Mutations of a helical minibinder against a phage tail assembly chaperone

The binder covered a mostly helical surface of a tail assembly chaperone from unclassified Queuovirinae, where exposed aromatic side chains lay among charged residues and short loops. All structures and binding outcomes were computed predictions, and none was measured experimentally.

Target sequence: MTSKISFKQFKTRDLVASRPTVKIPIYILGVGALENQYLEIVSQYDDKYRQAQAQFWVDCAEMSFGDLKDKEKDELQLRLRAKQMASLVVGWTFEEECNLENATEFLYQNPNMFDAVNVSAAKDEDFFGLRLEGSQKESDS

Starting binder, 67 residues in three helices: MEEAKEKAMKLSKKELKDLAEFVKSMIDEVEKLIKETGGNEAFKLTKEEQEEYYNFYLDLIEEKENQ

Backbone model:
């Protein structure tokens, strides 16, 4: 008898649609970790993030880079990417409203936090964790 | 991605060259991050996406040069 599993039990799209979040501690270069301060983010599979990824490329095709100086091009690149990344941020502990504009500015100004959001959104296990029920049941077999 | 590529197809050769250069600078930055992190998967996926668009723009530039 071969032991096979059914794919029908695996409905990750439903989990993604529930928009699970993780809390990312806030660390500010030159200041350090902020006590009891965090961003709340969704995973890289979130529909709004996927839409922001597509919109980023539409925006690039609509931009005029004309006679922008190198510094202006660098700033534009960083701001467009920060806007895309800010779509992952759904909550935070700052006093300002958590919205796309404020999150974009925060991630633009704080490159280490931009990187932290990017890396953390890709850690699938933090959002969709493994159920250990099967290993608990089989532990002495 | 279809919408972005349709818009890009309407750009002039100069506009496409400027756009490709912009994307190339992004690829260069993410390559540094990949090296610094020992191959972080999030940055590798970002690079793959950027390369898809970069190569698409280069193809369009080549088409306009052959017109």

Each variant was made from, and compared with, the best design so far, called the template. Residues belong to the binder unless attributed to the target.

The first variant, E2->T/M26->L, changed a loop residue without steady contacts and a helix 2 methionine lying against target F56, W57, Q77 and R81. According to the prediction, it bound better, and it became the template. L26 retained target F56 and R81, while N40 gained a hydrogen bond to the backbone of target A122. As T2 made no steady contact, the less flexible leucine was the likelier contributor, although it was not tested alone.

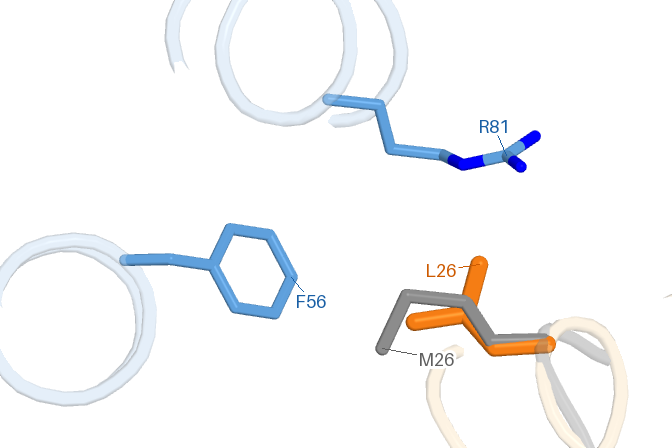
M26->L by target F56 and R81, with the old binder laid onto the new pose (old side chain gray, new orange, target residues blue). In every panel, a dashed line is a polar contact in that particular model; the description keeps to bonds found in a majority of the models.

A42->V enlarged a helix 3 residue that grazed target Q44 and A122. The predicted hold on the target was stronger, and the mutation was kept. Valine packed against target Q44, Y45 and A122, suggesting that its extra methyl groups filled space alanine had left open.

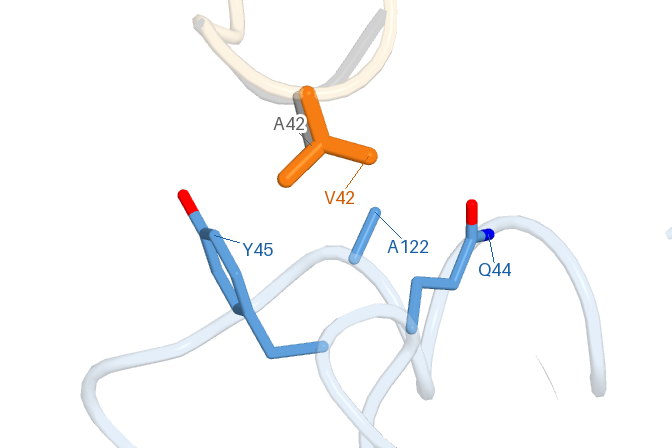
A42->V by target Q44, Y45 and A122.

E15->N/T46->Q altered residues in helices 2 and 3 that brushed target S64 and Q53, respectively. In the model it looked like an even trade, and it was set aside. Q46 hydrogen-bonded to target Q44, while N15 only skimmed the target loop from S64 to D67, apparently too little to matter.

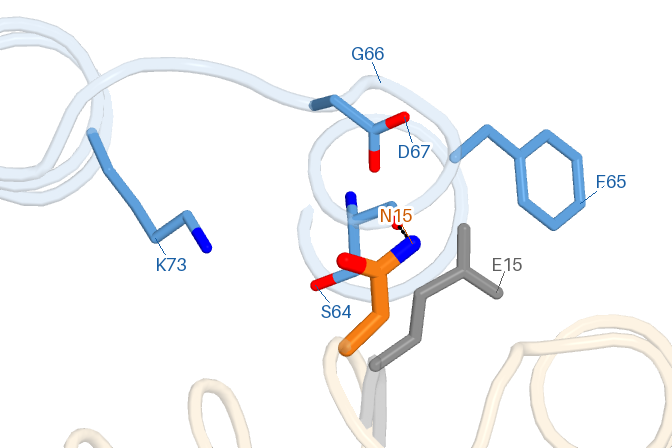
E15->N by the target S64–D67 loop and K73.

E15->N/D18->A paired the same asparagine with removal of a helix 2 aspartate that touched target F65 and formed a salt bridge with target K73. The variant was predicted to be affinity-enhancing and became the template. N15 now packed against target S64 and hydrogen-bonded to the backbone of target G66 and D67. A18 retained target F65, and K14 gained contact with target G66. Trimming residue 18 may have let the loop settle against the asparagine.

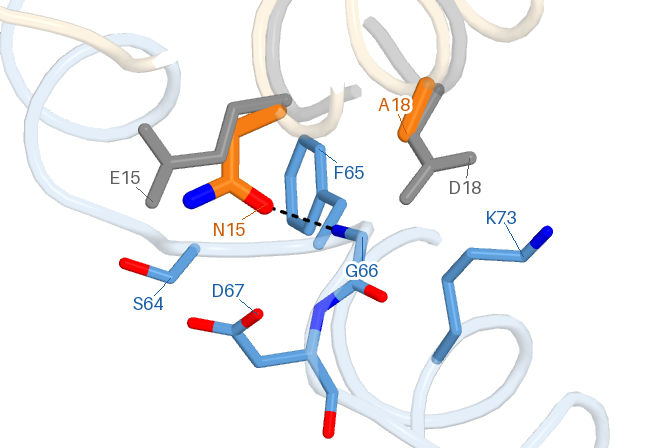
E15->N/D18->A by the target S64–D67 loop and K73.

E3->I replaced a helix 1 glutamate resting on target V58, near the like charge of target E62. Compared with the template, computed affinity was essentially unchanged, and the mutation was dropped. Isoleucine kept the packing, so the repulsion it removed had probably cost little.

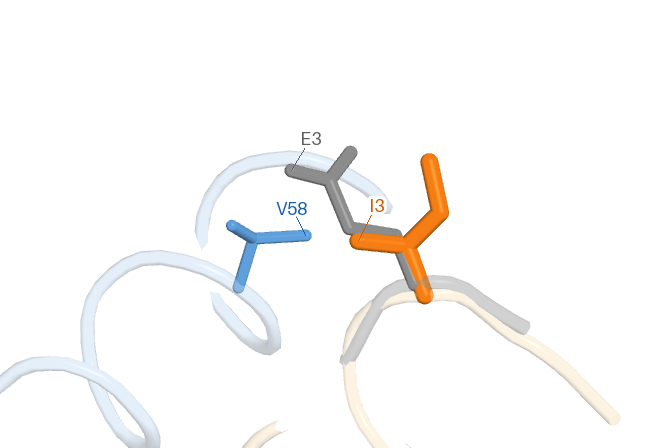
E3->I by target V58.

E29->W removed a salt bridge between helix 2 and target R81. The variant was predicted to bind much like the template, which was retained. Tryptophan lay against the same arginine, perhaps offsetting the lost charge pair.

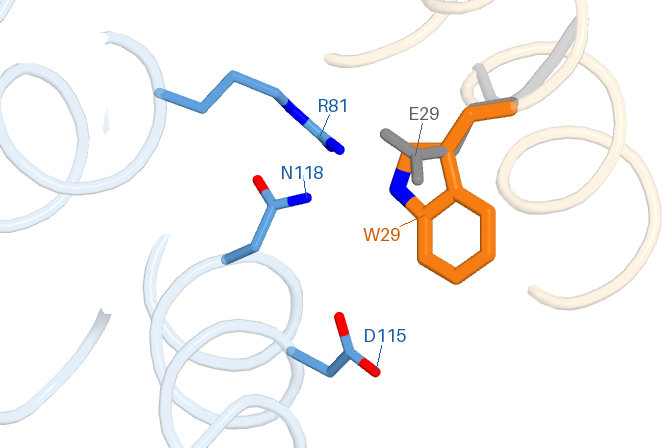
E29->W by target R81, D115 and N118.

N15->S shortened the side chain bonded to the backbone of target G66 and D67. The predicted hold was far weaker, and the binder could not be placed reliably. Serine probably lacked the reach to reproduce the amide's hydrogen bonds.

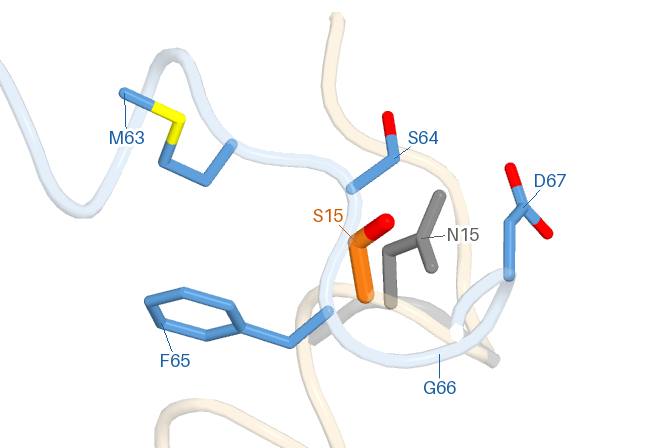
N15->S laid onto the earlier pose, by target M63–D67.

L26->E put a charge where leucine had contacted target F56 and R81. In the model this looked like a step backward. E26 formed a salt bridge with target R81 but lost target F56, while E29 lost its own bridge and E49 its hydrogen bond to target W57. Hydrophobic packing had apparently been given up for a charge pair that merely replaced another.

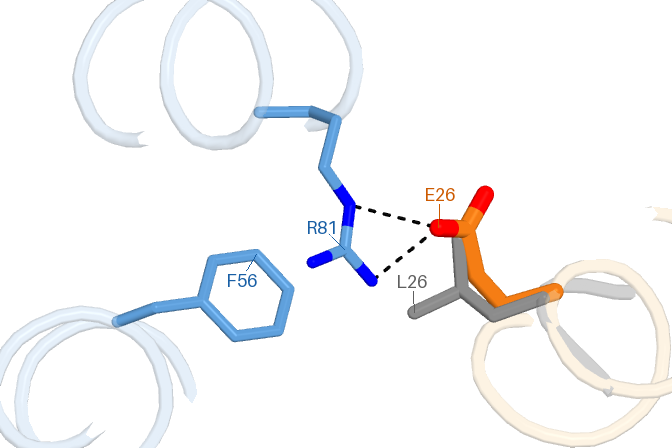
L26->E by target F56 and R81.

L26->I/F43->L changed the same leucine and a helix 3 phenylalanine resting on target N118 and A122. The variant was predicted to be strongly affinity-lowering and yielded no dependable complex. Branching nearer the backbone at 26, loss of the ring at 43, or both may have spoiled the fit.

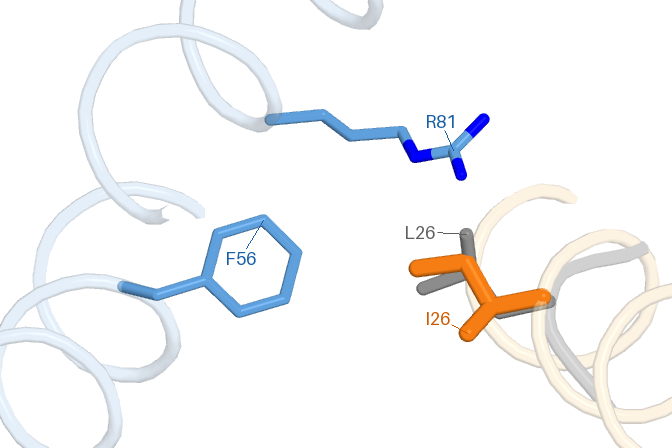
L26->I laid onto the earlier pose, by target F56 and R81.

N15->E/L26->M restored two starting residues, at the contacts with the target loop and with target F56 and R81. Relative to the template, it showed a large loss of predicted affinity, and its placement was uncertain. Glutamate cannot donate side-chain hydrogen bonds as asparagine does, which may have contributed. However, the starting design had accommodated both residues, so their effect probably depended on the surrounding sequence.

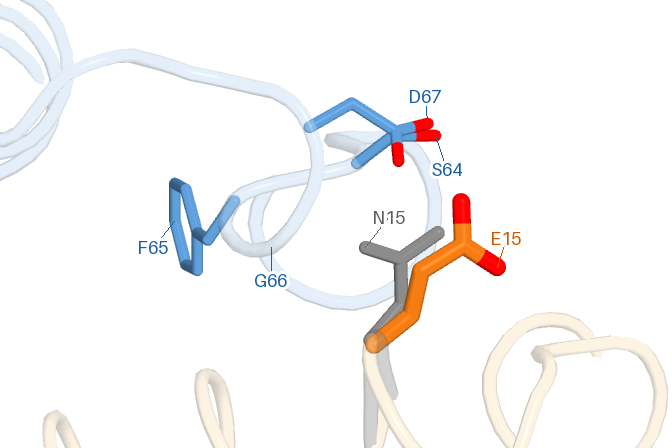
N15->E laid onto the earlier pose, by target S64–D67.

V42->S/F43->H made polar the pair that covered target Q44, Y45, N118 and A122. The modelled hold was weaker. S42 kept only target Q44 and H43 only target A122, consistent with a patch that preferred larger, nonpolar side chains.

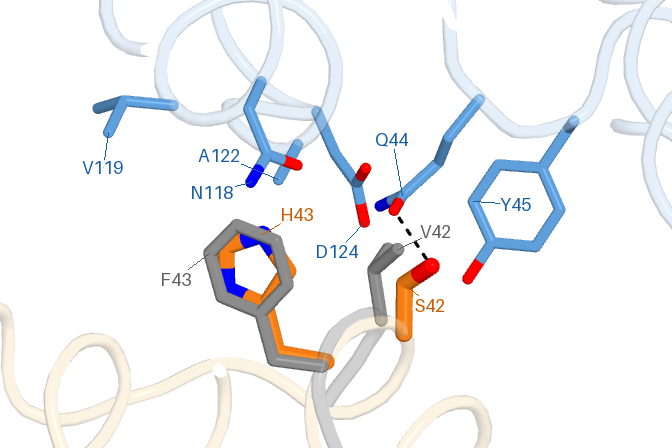
V42->S/F43->H by target Q44, Y45, N118 and A122.

L11->Y/F22->W enlarged a loop leucine touching target A61 and a helix 2 ring set among target F56, C60, F65, Q77 and R81. In the prediction it looked like a long step backward, with no trustworthy binding geometry. Tryptophan may have overfilled an enclosed site, though the tyrosine could also have been responsible.

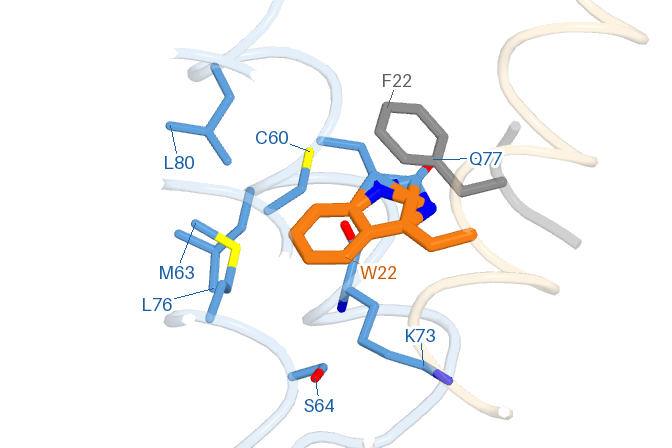
F22->W by target C60, Q77, L80 and their neighbors.

K14->S/F43->V shortened the phenylalanine on target N118 and A122, along with a helix 2 lysine that bonded to the backbone of target G66 and paired with target D67. It was predicted to be affinity-lowering. Both new residues made only glancing contact, and N15 lost its bond to target D67. New packing by L33 and N40 seemingly did not compensate for loosening both sites.

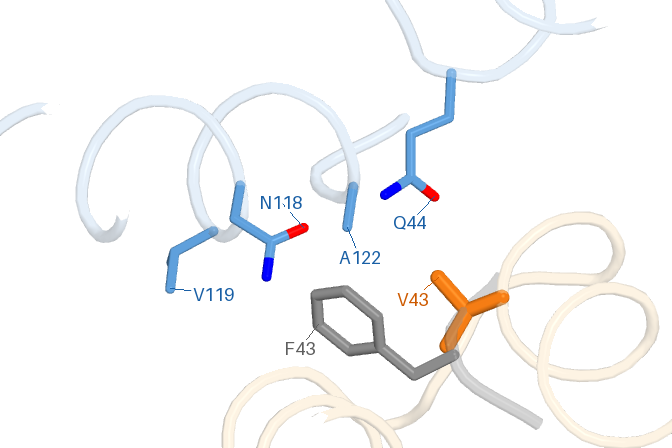
F43->V by target Q44, N118, V119 and A122.

Q50->R replaced a helix 3 glutamine lying against target W57. In comparison with the template, predicted affinity hardly changed, and the mutation was not kept. Arginine preserved the contact, and its nearness to the like charge of target R81 appeared tolerable.

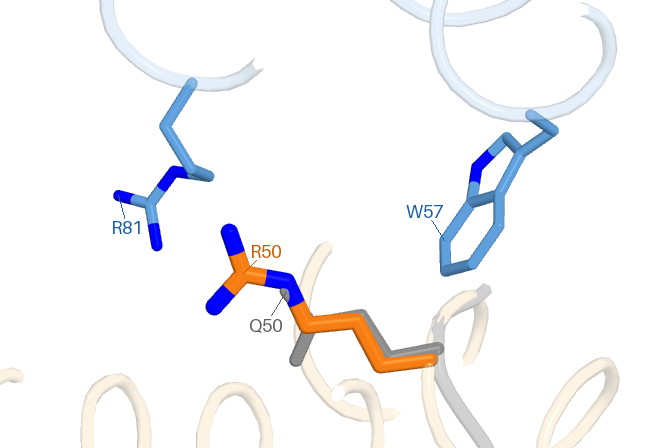
Q50->R by target W57 and R81.

K14->R/V23->P exchanged the lysine at target G66 and D67 and a helix 2 valine touching target W57. According to the prediction, the variant bound far worse, without a reliable pose. Proline, which lacks a backbone amide hydrogen, probably disrupted the helix, although the arginine's effect was not separated.

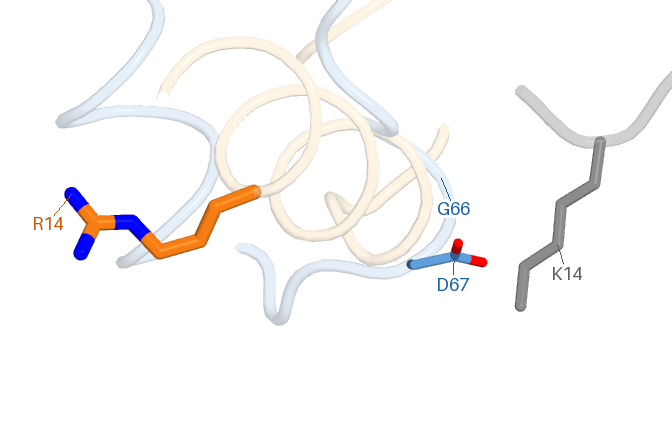
K14->R laid onto the earlier pose, by target G66 and D67.

K7->R/Y53->F changed a helix 1 lysine that contacted target V58 and paired with target E62, and a helix 3 tyrosine on target W57. The computed hold was far weaker, and no credible complex emerged. The earlier contacts did not explain so large an effect from two conservative mutations.

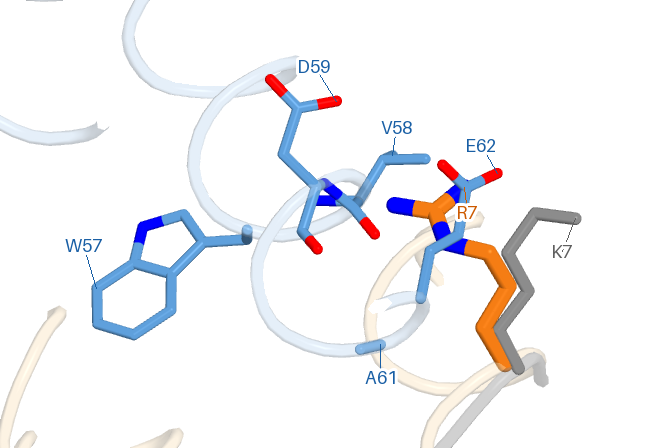
K7->R laid onto the earlier pose, by target W57, V58 and E62.

The best design was therefore the fourth variant, carrying E2->T/E15->N/D18->A/M26->L/A42->V. It was predicted to bind far better than the starting design, through a confidently modelled interface.

Final sequence: MTEAKEKAMKLSKKNLKALAEFVKSLIDEVEKLIKETGGNEVFKLTKEEQEEYYNFYLDLIEEKENQ

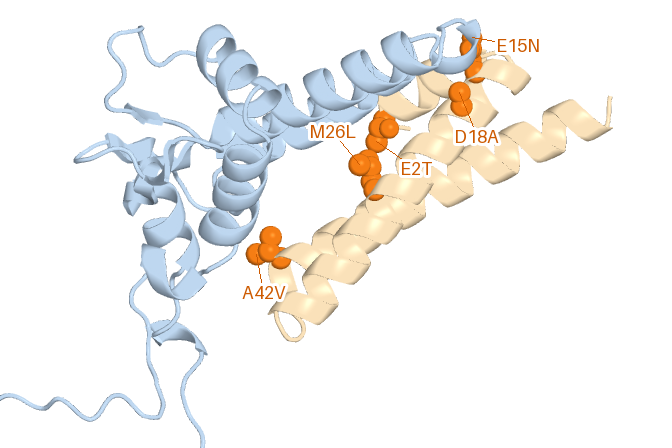
The final complex, with the target pale blue, the binder pale orange and the mutated side chains as orange spheres.

Overall, the predictions favored a hydrophobic face on helix 2, with L19, F22, V23 and L26 covering target F56, W57, C60 and F65. At the target loop around G66 and D67 they favored asparagine at 15, the clearest single requirement, accompanied by lysine at 14 and a small alanine at 18. Near target Y45 and A122 they favored nonpolar bulk, as valine at 42 and phenylalanine at 43. K7 paired with target E62, while A4, E49, Q50 and Y53 surrounded target W57.

Positions 3, 29 and 50 each tolerated a replacement that kept contact with the same target residue. The predictions disfavored serine at 15 and glutamate at 26. On the less certain evidence of paired mutations, they also argued against smaller or polar residues at 42 and 43, a shortened side chain at 14, extra bulk at 11 and 22, proline within helix 2, and even conservative changes made together at 7 and 53.